# Side-chain replacements in a nanobody directed at a prefoldin beta-like protein

The starting design was a 120-residue nanobody (VHH) that met its target, a prefoldin beta-like protein, almost entirely through its third complementarity-determining region (CDR3). All structures and binding outcomes described here came from computation, not measurement.

Target sequence: MADQRAHMQSLTDEYQGLQTELTTLISARQKLESQQQENASVKKEFKDLDDDAKIYKLVGPVLLKQETSEAKSTVEGRLEYIEKEIKRIEESIKGIQEKSEGKKMQIMQLQNQMQPAQP

Starting nanobody sequence: DVQLVESGGGLVQPGGSLRLSCAASGDGLKYYLMGWYRQAPGKQRELVATITDGGIINYADSVKGRFTISRDNAKNTVYLQMNSLRPEDTAVYYCNAFRVLVPGILREYWGQGTLVTVSS

Co-folded model of the target and the binder:
């Protein structure tokens, strides 16, 4: 009885922790998805960009002219990074969801053990 | 494509006033720096005024106190109020804007220019 209550409390705390972590990851994903939508517009513009385009890097208040090929490489690297981060977060969300379902099942099983009811 | 569309140029007498406008195309596009340059006949193009999206302004010494730059970020439009005009202000005035592609990387655009003539 006391050992089962302590085990139930431990499982419940773990489940709540997983739910908190999931909320954090979903919020982070939403922020990255907004950046990805902006990236689609930038990708389209760069497909049509001529080498004579006037591209600048902003360093503090200073504008430094950049070669178009170097600017394309920098922008493409940032877009790829965002895409990779979204995939990483989606994998983490899936993992947390699976762990959360497992804890939920353990809690339900322990509840059934603490009650004299039949399935 | 982005286009910068200037308006408000014309003929004015010395001491008069004009207001230039420049609208940048593309709803939802962001511009960091917008401004005005001018080119008088036989001279190099020169800075007149610039303004950042945060409201940091820079003026050429020759126009301080007479010209006022402003912008409407929602409309992506920059304005130049020119007061106390002098014959030496006669020039083609060009709109200039830097569109933000990603944080820290900008693309520069120029308008076609609008002629301002200050003469009796």
């Amino acid at each position: 009885m006391a050992d089962q209550r302590a085990h139930m409390q431990s499982l419940t705390d773990e489940y709540q922790g997983l739910q908190t972590e999931l909320t954090t990851l979903i919020s982070a994903r939403q922020k990255l998805e907004s950046q990805q939508q902006e990236n689609a517009s930038v990708k389209k513009e760069f497909k049509d960009l001529d080498d004579d385009a006037k591209i600048y890097k902003l360093v503090g208040p200073v504008l430094l002219k950049q070669e178009t090929s170097e600017a394309k490489s920098t922008v493409e690297g940032r877009l790829e990074y965002i895409e990779k981060e979204i995939k990483r977060i989606e994998e983490s969300i899936k993992g947390i969801q699976e762990k959360s379902e497992g804890k939920k099942m353990q809690i339900m099983q322990l509840q059934n053990q603490m009650q004299p009811a039949q399935p | 494509d982005v286009q910068l569309v200037e308006s408000g140029g014309g003929l004015v007498q010395p001491g008069g006033s004009l207001r230039l406008s420049c609208a940048a195309s593309g709803d939802g596009l962001k511009y960091y720096l917008m401004g005005w340059y001018r080119q008088a006949p036989g001279k190099q193009r020169e800075l007149v005024a610039t303004i950042t999206d945060g409201g940091i302004i820079n003026y050429a010494d020759s126009v301080k106190g007479r010209f006022t730059i402003s912008r409407d970020n929602a409309k992506n439009t920059v304005y130049l109020q020119m007061n106390s005009l002098r014959p030496e202000d006669t020039a083609v005035y060009y709109c200039n804007a830097f569109r933000v592609l990603v944080p820290g990387i900008l693309r520069e655009y120029w308008g076609q220019g609008t002629l301002v003539t200050v003469s009796s």

Residues were numbered sequentially along each chain, not by an antibody scheme. CDR3 ran alongside a target strand, with binder Gly104, Leu106 and Glu108 forming backbone hydrogen bonds to target Leu58, Tyr56 and Lys54, respectively. Binder Leu101, Val102 and Ile105 reached the target's helices, while binder Arg99 and Arg107 formed salt bridges with target Glu45. Binder Phe98 and, from CDR1, Tyr32 rested on the target's strands.

Each mutant was made from the working design, the best nanobody up to that point, and compared with it.

## 1. R107N and E108R

Binder Arg107 paired with target Glu45 and lay against target Leu49 and Ile55. Binder Glu108 hydrogen-bonded to target Tyr56 and the Lys54 backbone. Built from the starting design, the R107N/E108R mutant was predicted to be by far the weaker binder.

No reliable bound structure emerged. Losing one salt bridge and placing a positive charge near target Lys54 could both have contributed.

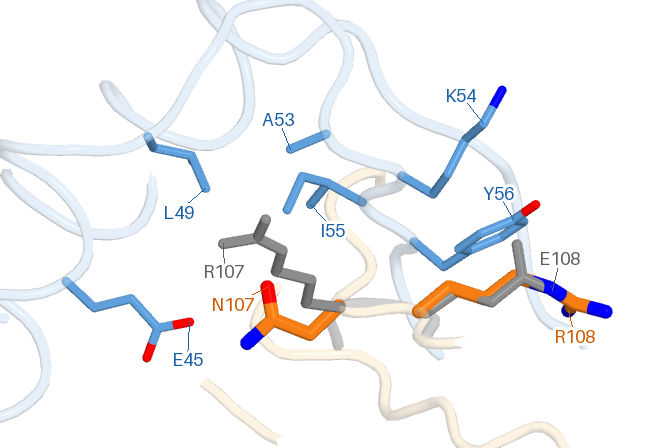
R107N and E108R overlaid on the earlier structure near target Glu45, Lys54 and Tyr56, with old side chains gray, new ones orange and target residues blue. Dashes in these pictures mark polar contacts in a single prediction; a bond that most other predictions lack is treated as absent in the text.

## 2. L33M and F98Y

Binder Leu33, in CDR1, only grazed target Leu63, whereas binder Phe98 sat against target Tyr56 and Leu63. With L33M and F98Y introduced, the predicted affinity for the target fell sharply.

The mutant could not be placed with confidence. Tyrosine adds a hydroxyl that may have been costly to bury there, although the methionine's share was not separated.

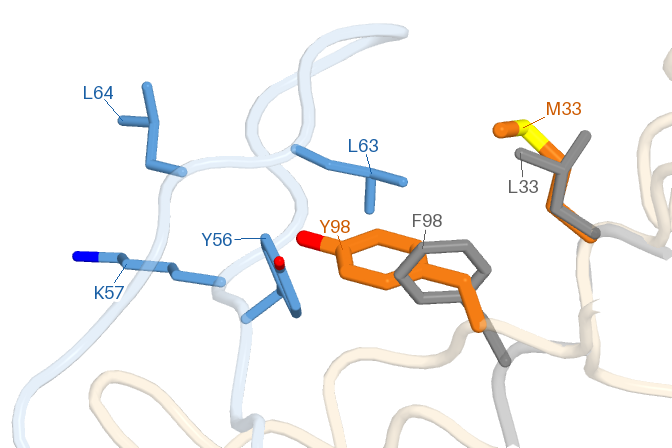
L33M and F98Y overlaid near target Tyr56 and Leu63.

## 3. V102P

Here V102P was examined, at a CDR3 valine that touched target Val75 and Arg78 on a helix. Modelled binding was greatly diminished by it.

The new contacts were uncertain. Proline restricts the backbone and lacks an amide hydrogen, so it may have distorted the loop just ahead of the strand-pairing segment.

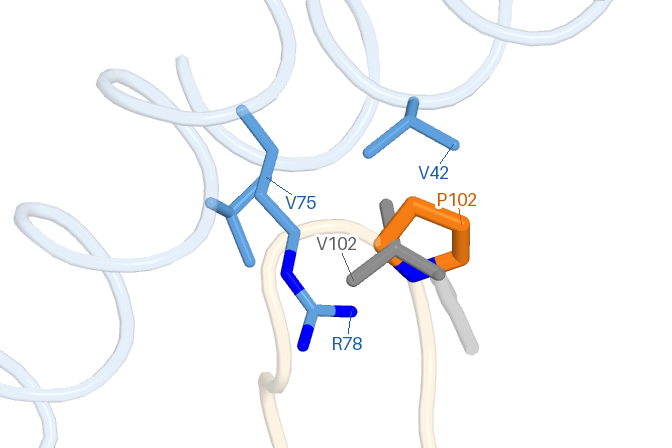
V102P overlaid near target Val42, Val75 and Arg78.

## 4. P103F and Y109P

Binder Pro103 made only glancing contact with target Arg78, and binder Tyr109 hydrogen-bonded to target Glu45. Predicted affinity after P103F and Y109P stood far below that of the working design.

No dependable complex was obtained. Removing a proline at one point in CDR3 and adding one at another plausibly changed the loop's shape, besides eliminating the tyrosine hydroxyl.

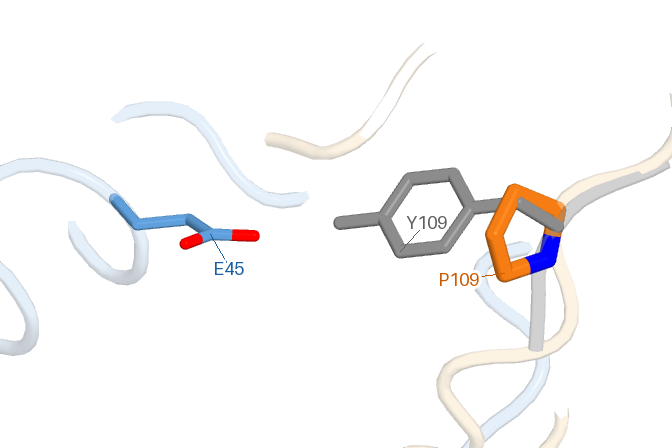
Y109P overlaid beside target Glu45.

## 5. F98L and L106I

Binder Phe98 and Leu106 both leaned on target Leu63, and both met target Tyr56, the former through its ring and the latter through its backbone. In the F98L/L106I mutant, the computed interaction was severely weakened.

The binding geometry was unresolved. Leucine offers less flat surface than phenylalanine, and isoleucine branches closer to the backbone than leucine, suggesting that this patch depended on shape as well as hydrophobicity.

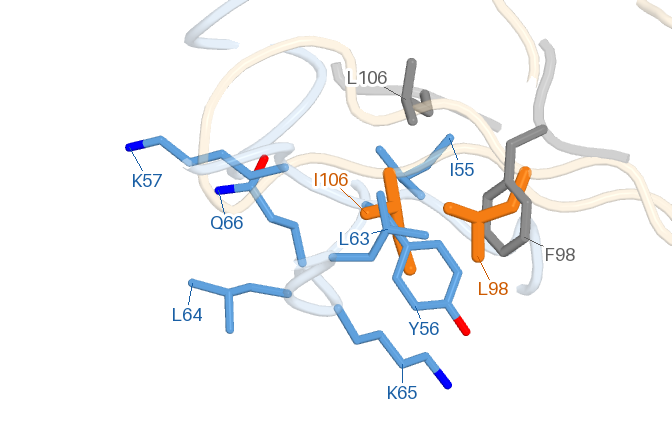
F98L and L106I overlaid near target Tyr56 and Leu63.

## 6. L33V and F98L

Binder Leu33 lay at the fringe of target Leu63, which binder Phe98 covered along with target Tyr56. The main finding for L33V with F98L was that the pair greatly weakened the predicted interaction.

The model gave no trustworthy contacts. Both replacements shortened side chains and may have left the patch poorly covered. The starting nanobody remained the working design.

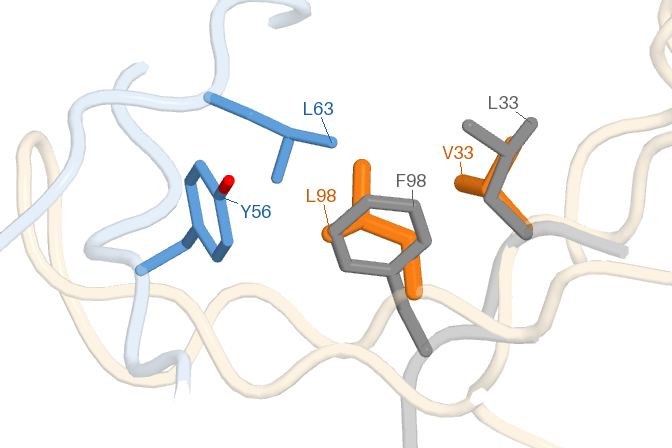
L33V and F98L overlaid near target Tyr56 and Leu63.

## 7. G104D and I105F

Binder Gly104 hydrogen-bonded to the backbone of target Leu58, and binder Ile105 lay against target Lys57 and Thr74. The G104D/I105F mutant was built from the working design and was predicted to be the stronger binder. Both replacements were carried forward.

Asp104 kept the backbone bond and added a salt bridge to target Arg78. Phe105 retained the isoleucine's partners and also reached target Ala71, Val75 and Arg78. Elsewhere, binder Val102 left target Val75 and gained Glu38, binder Arg107 lost target Leu49, and binder Tyr109 lost its hydrogen bond to target Glu45. The new charge pair and fuller packing between strand and helix probably outweighed these losses, but neither replacement could be credited alone.

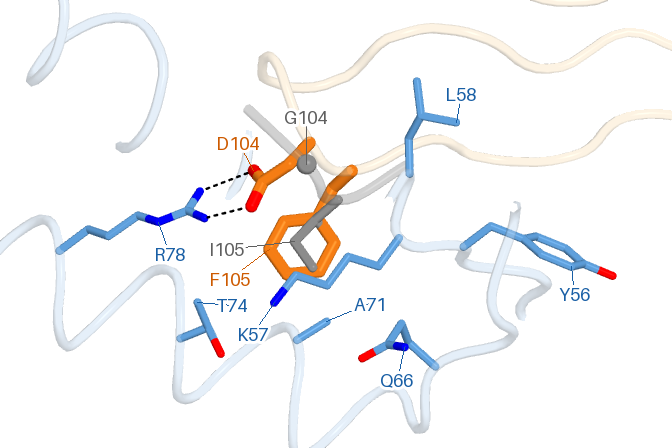
G104D and I105F with target Lys57, Leu58, Ala71, Thr74 and Arg78.

## 8. L33R and Y109F

Binder Leu33 and Tyr109 now made only marginal contact with target Leu63 and Glu45, respectively. With L33R and Y109F introduced, the computed affinity fell steeply.

The bound arrangement was uncertain, and such light contacts did not explain so large a loss. Arginine may have been poorly tolerated beside the target's nonpolar strand surface.

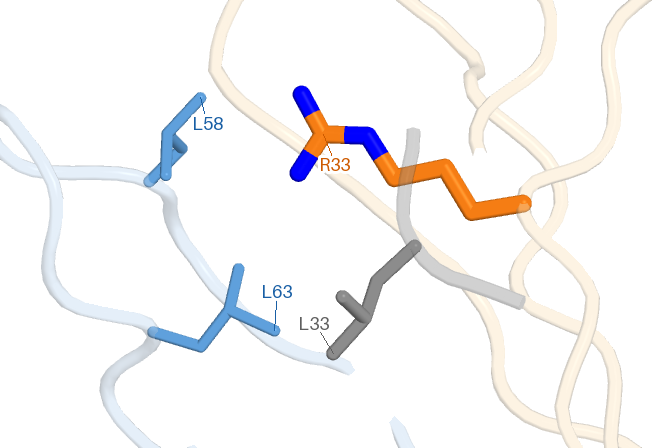
L33R with target Leu58 and Leu63.

## 9. L33S and R99N

Here L33S and R99N were examined, replacing the leucine that skirted target Leu63 and an arginine paired with target Glu45. Predicted binding was much diminished by them.

No convincing placement was found. Short, neutral asparagine cannot reproduce the salt bridge, which was a likely cause, although the polar serine may also have mattered.

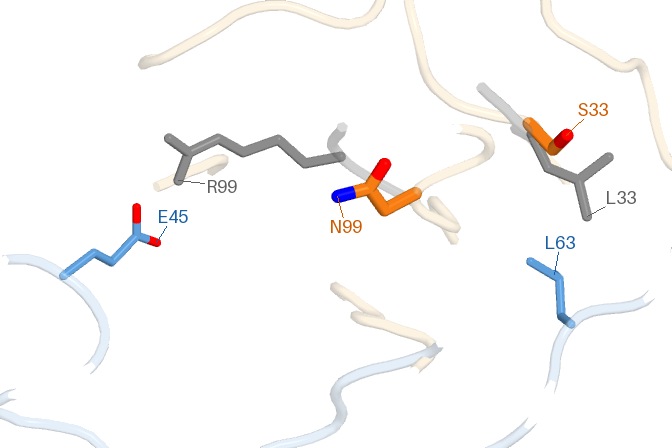
L33S and R99N overlaid near target Glu45 and Leu63.

## 10. F98S and F105D

Binder Phe98 covered target Tyr56 and Leu63, while binder Phe105 lay among target Lys57, Ala71, Thr74, Val75 and Arg78. Expected affinity after F98S and F105D stood far below that of the working design.

The complex could not be modelled reliably. Exchanging both rings for small polar groups presumably removed much of the buried nonpolar surface.

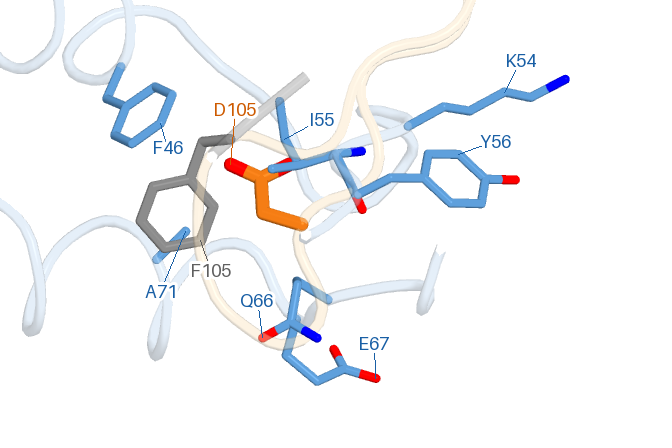
F105D overlaid near target Ile55, Tyr56 and Ala71.

## 11. R107N

Binder Arg107 formed a salt bridge with target Glu45 and rested on target Ile55. In the R107N mutant, the predicted interaction was greatly weakened.

Although no firm structure resulted, this single replacement showed that R107N could cause a large loss without the E108R of mutant 1. Asparagine probably lacked both the reach and the charge to engage target Glu45.

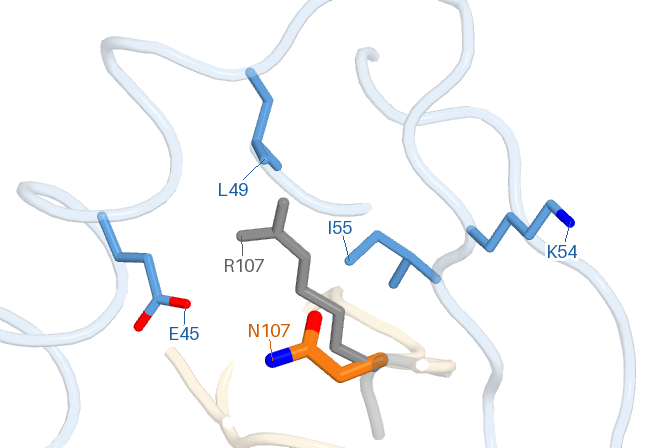
R107N overlaid near target Glu45 and Ile55.

## 12. F98L and R107G

Binder Phe98 contacted target Tyr56 and Leu63, and binder Arg107 linked target Glu45 and Ile55. The central result for F98L with R107G was a much weaker computed interaction.

New contacts could not be assigned. Given mutant 11, removal of the arginine may have been enough, so this result said little about F98L itself.

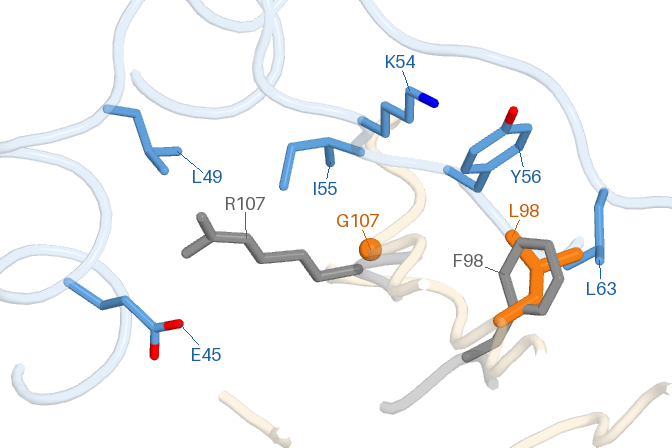
F98L and R107G overlaid near target Glu45, Ile55, Tyr56 and Leu63.

## 13. V102L

In the working design, binder Val102 sat against target Glu38, Asn39 and Val42 on a helix. The V102L mutant built from it was the stronger predicted binder, and the replacement was retained.

Leu102 touched the same residues, while binder Phe105 lost contact with target Val75. No new partner explained the gain. The longer side chain may have fitted the helix more closely, without the backbone restriction of proline.

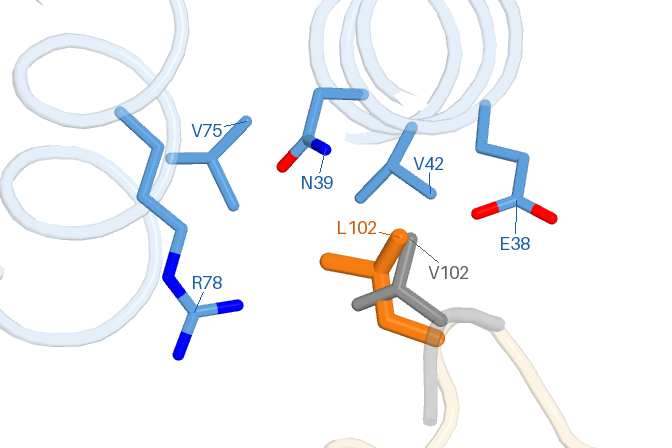
V102L with target Glu38, Asn39 and Val42.

## 14. L101G

Binder Leu101 nestled against target Val42 and Phe46. With L101G introduced, the modelled affinity fell drastically.

The mutant had no well-defined position on the target. Glycine removed the hydrophobic side chain and probably made the loop more flexible, either of which could have accounted for the loss.

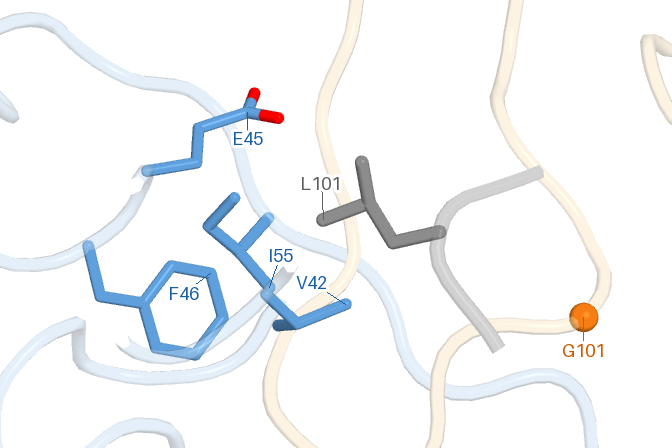
L101G overlaid near target Val42 and Phe46.

## 15. L33K and L106E

Binder Leu33 brushed target Leu63, while binder Leu106 pressed against it and paired with the backbone of target Tyr56. When L33K and L106E were examined, predicted binding was heavily diminished.

No credible complex emerged. Both replacements brought charges to a nonpolar patch, where shedding their bound water would likely have been costly.

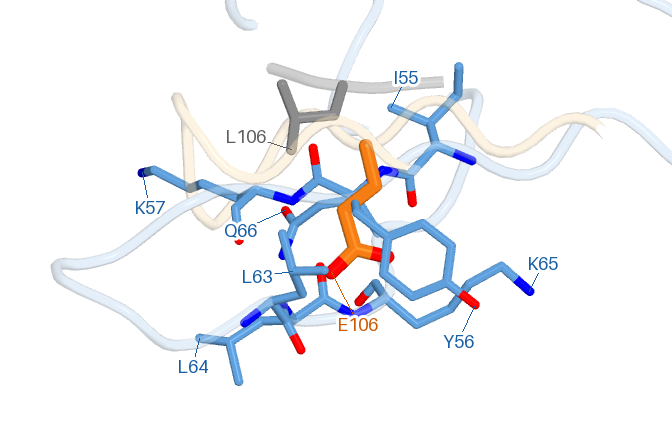
L106E overlaid near target Tyr56 and Leu63.

## 16. L102K and E108I

Binder Leu102 touched target Glu38, Asn39 and Val42. Binder Glu108 lay against target Lys54 and Tyr56 and hydrogen-bonded to both. Computed affinity after L102K and E108I stood far below that of the working design.

The resulting interface was undetermined. Isoleucine cannot form side-chain hydrogen bonds, and lysine may have suited target Val42 poorly despite the nearby Glu38. The two effects could not be separated.

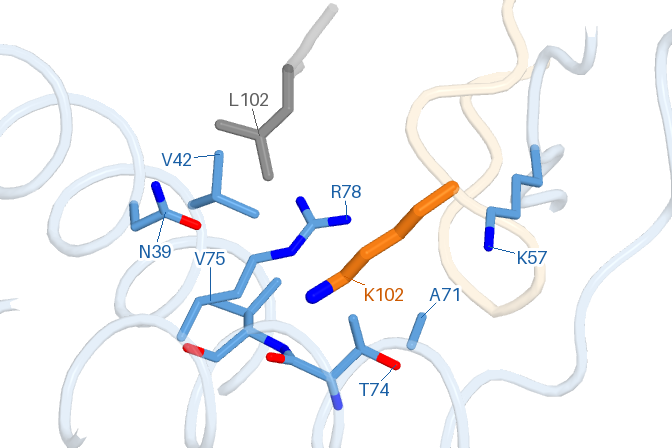
L102K overlaid near target Asn39, Val42, Val75 and Arg78.

## 17. Y32W and R107K

Binder Tyr32 rested on target Leu58, and binder Arg107 engaged target Glu45 and Ile55. In the Y32W/R107K mutant, the predicted interaction was sharply weakened.

Trp32 contacted target Leu63 instead of Leu58. Lys107 kept target Ile55, which binder Phe105 now also touched, but lost the salt bridge. This suggested that positive charge alone could not substitute for arginine's longer reach and forked tip, although the bulkier tryptophan may have contributed.

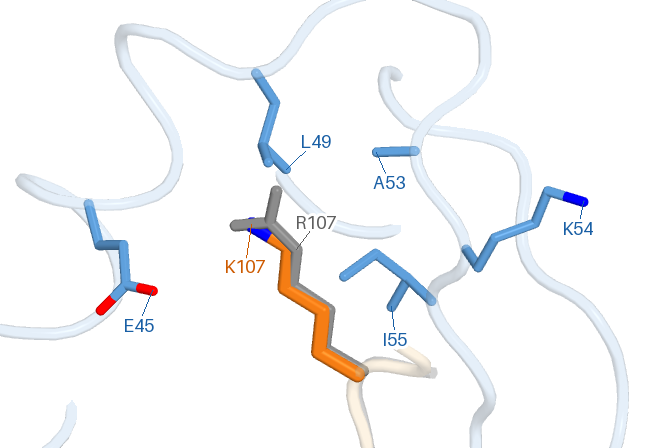
R107K with target Glu45, Leu49 and Ile55.

## 18. V100T and L106F

Binder Val100 had no consistent target contact, while binder Leu106 touched target Leu63 and bonded to the backbone of target Tyr56. The key point about V100T with L106F was that the pair strengthened the predicted interaction. Both were kept.

Phe106 preserved the backbone bond and covered target Leu58 as well as Leu63, while Thr100 still had no regular partner. Binder Tyr32 lost target Leu58, and binder Leu101 lost target Val42. Broader coverage by the ring was a plausible explanation, but an indirect effect of the threonine could not be excluded.

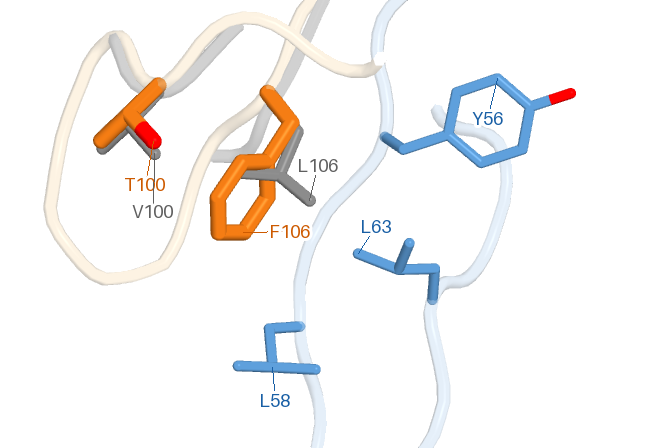
V100T and L106F with target Tyr56, Leu58 and Leu63.

## The final design

Mutant 18 was the best design overall, carrying V100T, V102L, G104D, I105F and L106F. It was predicted to bind far better than the starting nanobody, with moderate confidence in the modelled interface.

Final nanobody sequence: DVQLVESGGGLVQPGGSLRLSCAASGDGLKYYLMGWYRQAPGKQRELVATITDGGIINYADSVKGRFTISRDNAKNTVYLQMNSLRPEDTAVYYCNAFRTLLPDFFREYWGQGTLVTVSS

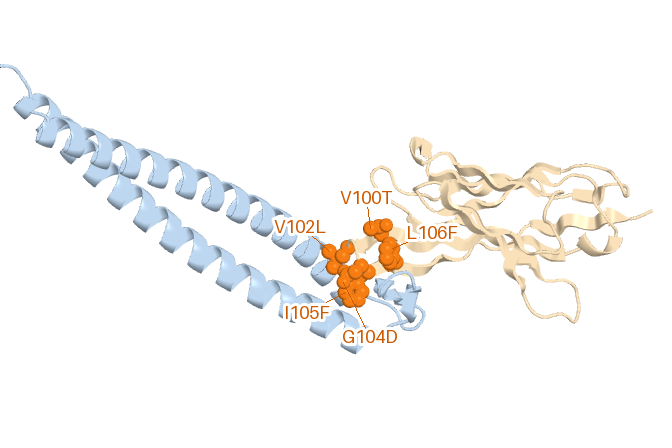
The whole final complex, with the target pale blue, the binder pale orange and side chains that differ from the start shown as orange spheres.

## What the target wanted from a binder

The predictions favored a CDR3 whose backbone paired with target Leu58, Tyr56 and Lys54 through binder positions 104, 106 and 108, surrounded by large hydrophobic side chains. Leucine suited position 101, against target Phe46, and position 102, against target Glu38, Asn39 and Val42. Single replacements supported both. Phenylalanine was favored at 105, between strand and helix, and at 98 and 106, over the patch formed by target Tyr56, Leu58 and Leu63, although that evidence came from paired replacements.

The favored charges were binder Arg99 and Arg107 facing target Glu45, binder Asp104 facing target Arg78, and binder Glu108 beside target Lys54 and Tyr56. Of these, only Arg107 was tested alone.

The predictions argued most directly against glycine at 101, proline at 102 and loss of the arginine at 107. Paired replacements also disfavored charges at the hydrophobic positions 102, 105 and 106. Every mutant that altered binder Leu33, Phe98 or Tyr109 fared much worse, always alongside another change, so the cautious reading of the predictions was to preserve these residues.